Biochemist: The surface this nanobody covers is a patch of helix, strand and loop on a DUF4174 domain-containing protein from Algoriphagus.

Target: MKLFIIFAFMLISIPFSKKQLNDFKWENRLIVTFDIPKNYFESVNPSDLKERKLLFFAFESGNLINSNFKGEIDQSEFLKLHEKYGSEYFLIGLDGGIKSMGQSKDFSLEKLIKQIDSMPMRQSELKKKTDGIK

Starting nanobody: QVQLVESGGGLVQAGASLRLSCAASGSISTSGMSWMGWYRQAPGKQRELVAAIRLGNGRTNYADSVKGRFTISRDRAKNMVYLQMNSLKPEDTAVYYCNFIDLSNLDEPDSWGQGTQVTVSS

The two are predicted to dock like this:
């Protein structure tokens, strides 16, 4: 009886949390864009996004208009990136750090994917996948 | 969860055409973040995208090396995806794989077919 009730309360609480930026650390890499055309992911190999566990969040006029994330996010926290840095795109690594940012004219998802591939954490992921057992 | 079976490969002369077919079965998401596509792998090379079609809106993406020669299409009623390959070149020689990718589910493995060999002789 008691264990079942405790378990039920824990399950109910977790599904409704809005994700903060830090909640993606060690789970996903993030692309956050502001006023960049929302379908930029269509120009790249979709397997490249999935293999790198890449989530994208496309904002337009202060609203999230496109994403591959199914849950809810604290949009105000994501908007603060734009407010603080004035950049129109951000690459956020697995450690939660901003790895790249800039303006729309310099945005290239293909270049950001290549940048991810040069990072030590990505190289470690590829070695584990090749070894299969480690 | 999605099973894929390719067919239509073979040996052809340069300049010929082939049509690859991919039959899909199982649970196919039609979310706006799902693709079916064709990838190829030549000996000693990495697997590369050839063409993909986004299931939610029918938008297509092609590798530069095949634009204008290859066409991806879908028969939604039959759960089939096709790759029409025209003006084949020896450089198109590879094993061609059909796949299904759902970007809204990054933790699930991609679904892949067994592959079909395409050989283009000069």
């Amino acid at each position: 009886m008691k264990l079942f009730i405790i378990f039920a309360f824990m399950l109910i609480s977790i599904p409704f949390s809005k994700k903060q930026l830090n909640d993606f650390k060690w789970e996903n890499r993030l692309i956050v864009t502001f006023d960049i055309p929302k379908n930029y992911f269509e120009s790249v190999n979709p397997s490249d996004l999935k293999e790198r566990k890449l989530l994208f969040f496309a904002f337009e006029s202060g609203n999230l208009i496109n994403s591959n994330f199914k849950g809810e996010i604290d949009q105000s926290e994501f908007l603060k990136l734009h407010e603080k840095y004035g950049s129109e795109y951000f690459l956020i690594g697995l450690d939660g750090g901003i790895k790249s940012m800039g303006q729309s004219k310099d945005f290239s998802l293909e270049k950001l994917i290549k940048q991810i591939d040069s990072m030590p954490m990505r190289q470690s992921e590829l070695k584990k996948k090749t070894d299969g057992i480690k | 969860q999605v099973q894929l079976v390719e067919s239509g490969g073979g040996l052809v002369q340069a300049g010929a055409s082939l049509r690859l077919s991919c039959a899909a079965s199982g649970s196919i998401s039609t979310s706006g973040m799902s693709w079916m596509g064709w990838y190829r792998q030549a000996p000693g090379k990495q697997r590369e995208l050839v063409a993909a079609i986004r299931l939610g809106n029918g938008r297509t993406n092609y590798a530069d090396s095949v634009k204008g020669r290859f066409t991806i299409s879908r028969d939604r009623a039959k759960n089939m995806v096709y790759l029409q390959m025209n003006s084949l070149k020896p450089e198109d020689t590879a094993v061609y794989y059909c796949n299904f990718i759902d970007l809204s589910n990054l933790d699930e493995p991609d679904s892949w077919g067994q592959g079909t060999q395409v050989t283009v002789s000069s």

Numbering runs sequentially along each chain, not by an antibody scheme. What sits where?

Structural biologist: All structures and binding outcomes here are computed, not measured. The binder's CDR1 lies against target F41, CDR2 faces E42, and CDR3 runs over P46, K50 and N68.

Biochemist: In the first round, do the substitutions N61->S, D107->E and P109->L raise, lower or preserve binding?

Structural biologist: They lower predicted binding sharply. Binder D107 originally forms a salt bridge with target K53, while N61 and P109 only graze the target. The variant has no reliable pose, so the cause is unclear.

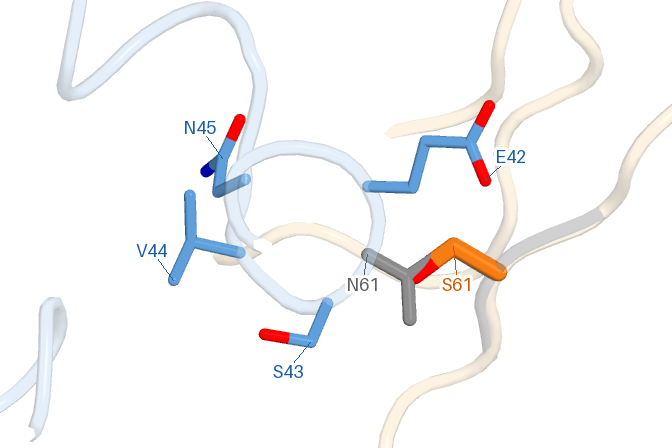
N61->S near target E42 to N45, overlaid on the earlier pose, with the old side chain gray, the new orange and the target blue. Throughout, dashed lines are the polar contacts of just the one model drawn; the description keeps to bonds found in a majority of the models.

Biochemist: Do S104->E, L106->T and P109->D strengthen the hold?

Structural biologist: No, predicted binding gets far weaker, again without a dependable pose. Binder L106 rests against target K50, K53 and L55, and threonine may offer too little nonpolar surface there.

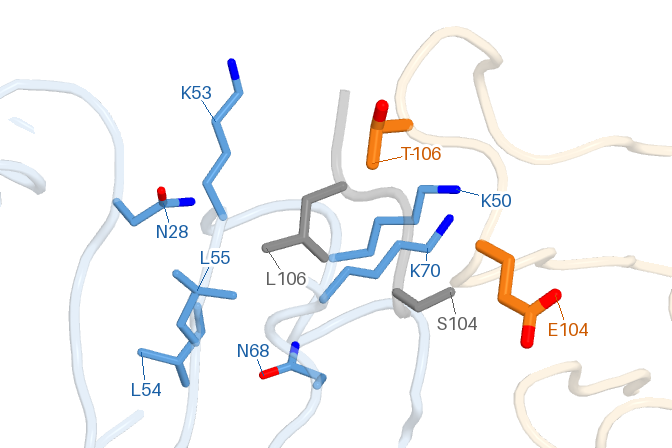
L106->T and S104->E overlaid on the earlier pose, near target K50, K53, L55 and K70.

Biochemist: Up, down or flat for N61->D, I101->M and E108->P?

Structural biologist: Far down in the prediction, with no settled placement. Binder I101 sits against target P46, S47 and K50, and E108 makes a backbone hydrogen bond with K50. Proline could distort that stretch, though any of the three might be responsible.

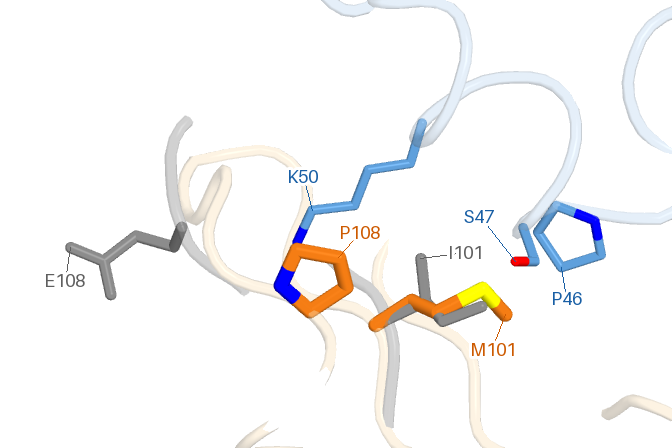
I101->M and E108->P overlaid on the earlier pose, beside target P46, S47 and K50.

Biochemist: What do A52->S and I101->V do?

Structural biologist: They weaken predicted binding. Binder position 52 makes no steady contact either way, valine keeps isoleucine's partners, and target S47 even gains hydrogen bonds. The contacts don't explain the loss, and the starting design remains the running best.

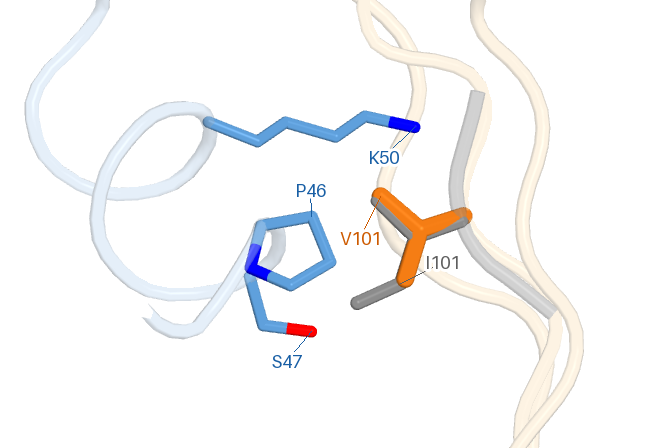
I101->V beside target P46, S47 and K50.

Biochemist: Where do W35->Y, R54->N and S104->H take binding?

Structural biologist: They raise it in the model, giving a new running best. Binder H104 keeps serine's contact with target K70 and also reaches N68, hydrogen bonding to its backbone. That may outweigh Y35 losing target F41 and N54 giving up the salt bridge to E42, but the effects aren't separated.

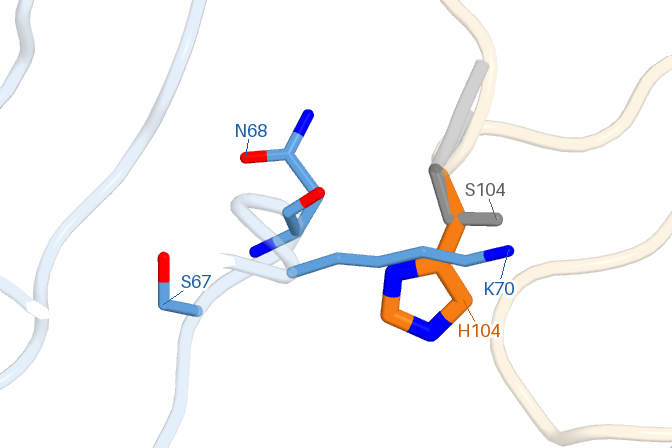
S104->H beside target S67, N68 and K70.

Biochemist: From there, is the grip stronger with Y35->E, I101->V and P109->S?

Structural biologist: No, it is predicted to be much weaker, and the pose is unresolved. Binder Y35 covers target P46, so glutamate would plausibly put an unwelcome charge against a nonpolar ring.

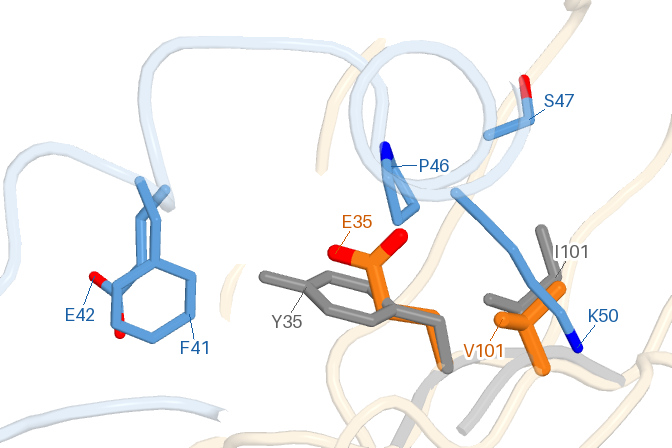
Y35->E and I101->V overlaid on the earlier pose, near target F41, E42, P46 and S47.

Biochemist: Up, down or flat with G56->Q and H104->A?

Structural biologist: Steeply down, as computed. Binder position 56 stays out of steady contact, while A104 loses the hydrogen bond and only brushes target N68 and K70. Alanine is probably too short, although replacing glycine could also strain CDR2.

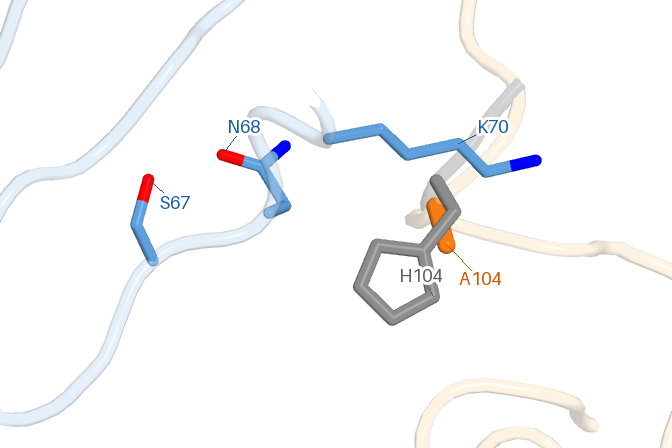
H104->A beside target S67, N68 and K70.

Biochemist: What comes of L103->V and H104->S?

Structural biologist: Predicted binding weakens greatly. Binder V103 keeps target P46, L49 and the backbone bond to N68, but no longer reaches F41. S104 still meets N68 and K70, without histidine's hydrogen bond. Both are smaller and may fill this surface less well.

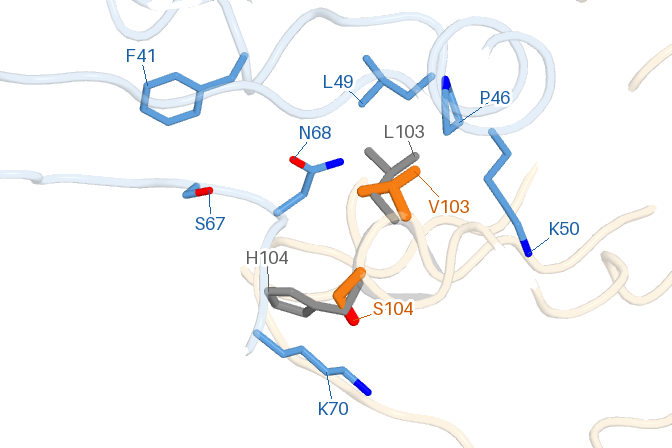
L103->V and H104->S among target F41, P46, L49, N68 and K70.

Biochemist: Do M33->F and N57->R raise, lower or preserve it?

Structural biologist: They raise predicted binding, and this becomes the running best. Binder F33 retains target F41, F56 and N68 and adds N66 and S67, so a broad ring seems to suit this aromatic patch. R57 trades a hydrogen bond to E42 for contact with N39 and E42. Binder Y35 gains a bond to target F41's backbone, while H104's bond and R59's salt bridge disappear.

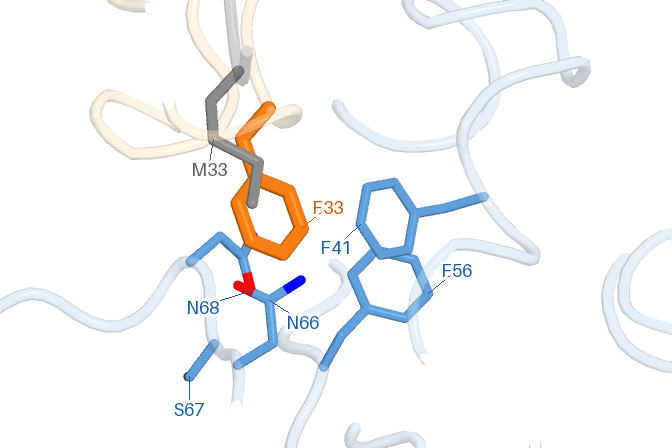
M33->F against target F41, F56, N66, S67 and N68.

Biochemist: Do R57->D and R59->F tighten that design's hold?

Structural biologist: No, the modelled hold is far weaker. Both binder arginines lie against target E42. F59 keeps that contact, but D57 brings a negative charge close, and the two likely repel. Binder Y35 also loses its bond to target F41.

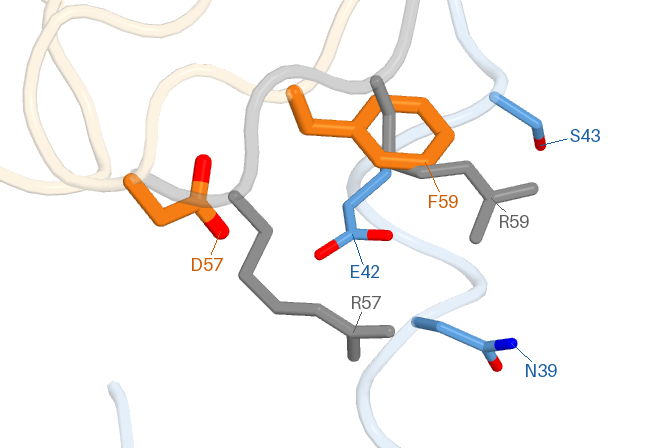
R59->F and R57->D near target N39, E42 and S43.

Biochemist: Which direction for R57->K, L103->S and D110->N?

Structural biologist: Far down by prediction, with no trustworthy pose. Lysine keeps the charge at 57, but serine removes the leucine lying against target L49 and K50, and asparagine cannot form D110's salt bridge to K50. Either loss could matter.

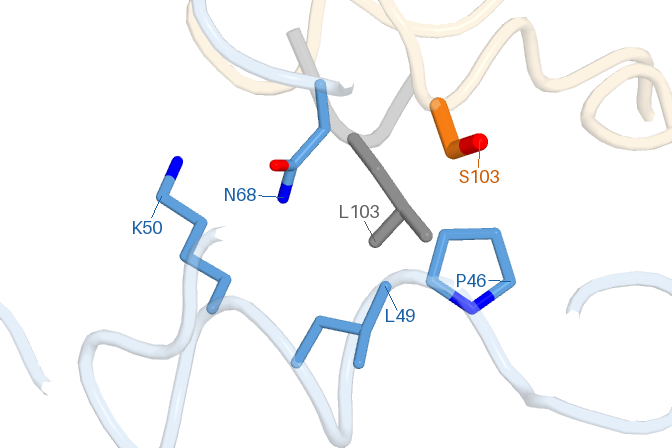
L103->S near target P46, L49, K50 and N68.

Biochemist: What do R59->P and E108->D do?

Structural biologist: Nothing notable; predicted binding holds about steady, and the running best stays. Binder P59 still touches target E42, though not S43, so arginine appears dispensable here. D108 keeps the bond to K50, which runs through the backbone.

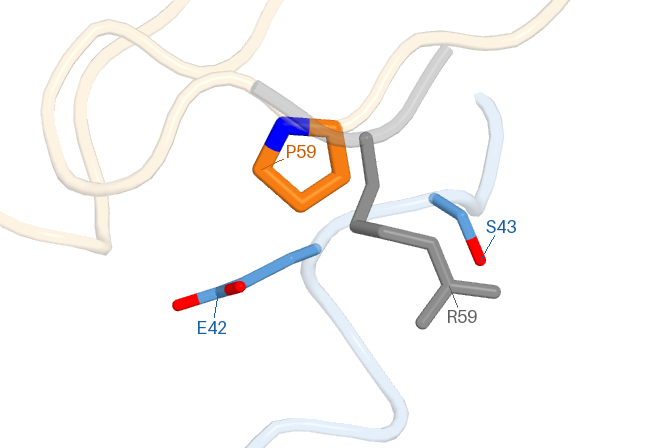
R59->P beside target E42 and S43.

Biochemist: Is binding raised, lowered or preserved by L103->W and L106->Q?

Structural biologist: Heavily lowered in the model, with no convincing placement. The binder's leucines flank target K50, touching L49 and L55 respectively. Tryptophan may be too bulky, or glutamine too polar.

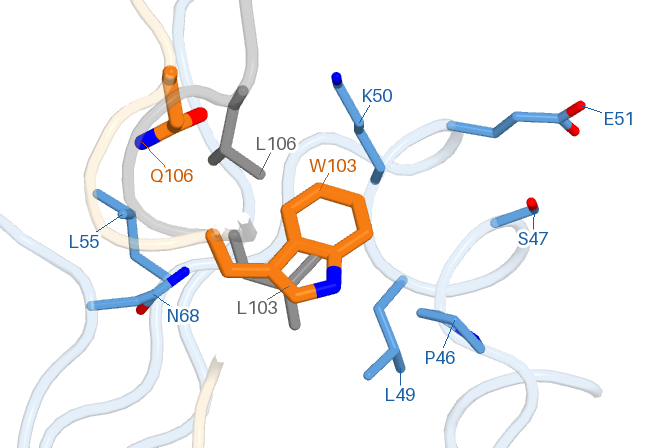
L103->W and L106->Q overlaid on the earlier pose, near target L49, K50 and L55.

Biochemist: Do Y35->L, N105->Q and D110->L strengthen it?

Structural biologist: No, predicted binding gets much weaker, and the binder moves elsewhere. L35 now meets target I98, K99 and M101, while Q105 and L110 sit by K84. Losing the tyrosine's bond to F41 and the aspartate's bridge to K50 may undo the original arrangement.

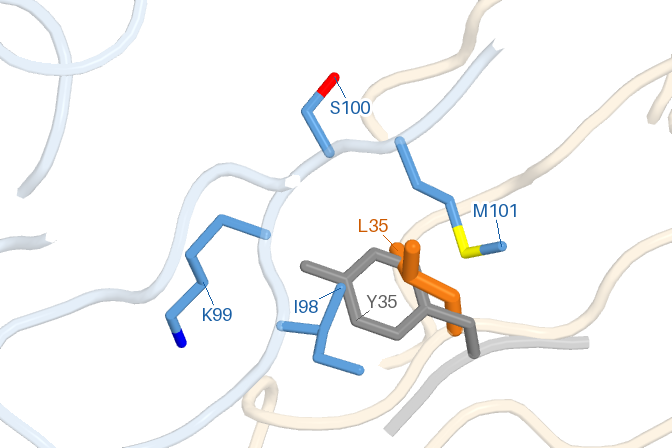
Y35->L near target I98 to M101, with the old binder overlaid on the new pose.

Biochemist: Up, down or flat for G32->S, R57->Q and R59->G?

Structural biologist: Up in the prediction, making this the running best. Where glycine only skims the surface, binder S32 rests against target F41 and hydrogen bonds to N66. Q57 keeps E42 but drops N39, and G59 hardly contacts the target. The serine is a plausible, unproven source of the gain.

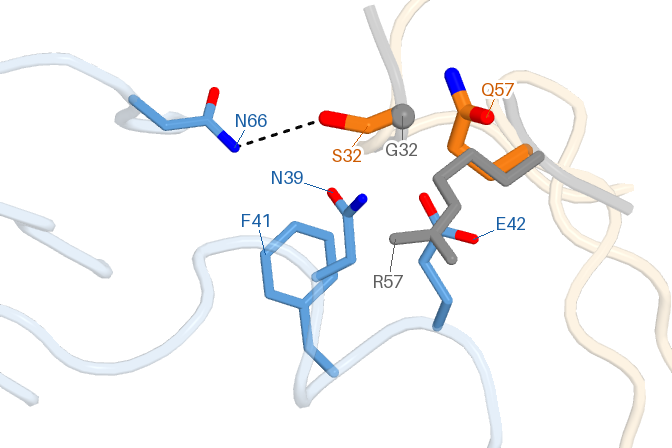
G32->S and R57->Q near target N39, F41, E42 and N66.

Biochemist: What do Y35->F, G58->S and L103->A do?

Structural biologist: They weaken predicted binding greatly. Binder F35 still covers target P46 but, lacking a hydroxyl, loses the bond to F41, along with contact to E42. A103 keeps L49 but loses K50, and S58 loses glycine's faint touch on E42. The blame may be shared.

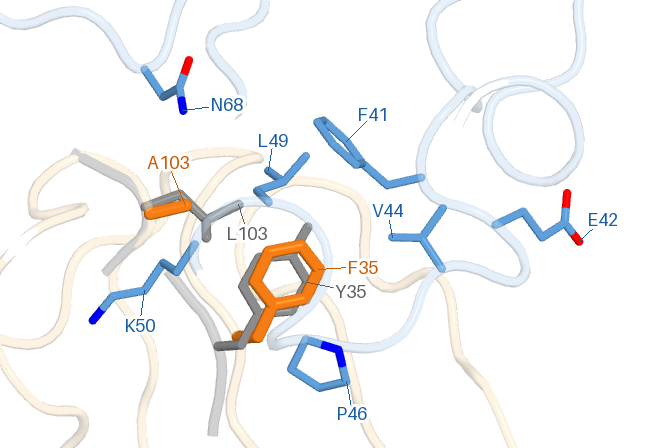
Y35->F and L103->A near target F41, E42, P46, L49 and K50.

Biochemist: Which design comes out best overall?

Structural biologist: The one carrying G32->S, M33->F, W35->Y, R54->N, N57->Q, R59->G and S104->H. Its predicted binding is far better than the start's, with a confidently modelled interface.

Final nanobody: QVQLVESGGGLVQAGASLRLSCAASGSISTSSFSYMGWYRQAPGKQRELVAAINLGQGGTNYADSVKGRFTISRDRAKNMVYLQMNSLKPEDTAVYYCNFIDLHNLDEPDSWGQGTQVTVSS

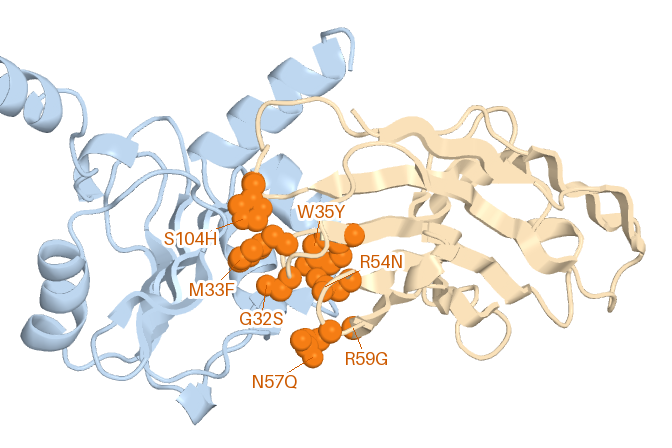
The whole final complex, target pale blue and binder pale orange, with side chains that differ from the start as orange spheres.

Biochemist: So what does this target want from a binder?

Structural biologist: Substitutions came in groups, so single-position preferences are inferences. In CDR1, the predictions favor a small hydrogen-bonding residue at 32 for target N66, an aromatic at 33 against F41 and F56, and tyrosine at 35, covering P46 and bonding to F41's backbone. In CDR3, they favor isoleucine at 101, leucines at 103 and 106 around target K50, histidine at 104 against N68 and K70, and aspartate at 110 to pair with K50.

Neutral CDR2 residues appear sufficient beside target E42. The predictions argue against acids at binder 35 or 57, shrinking 103 or 104, and making either CDR3 leucine polar.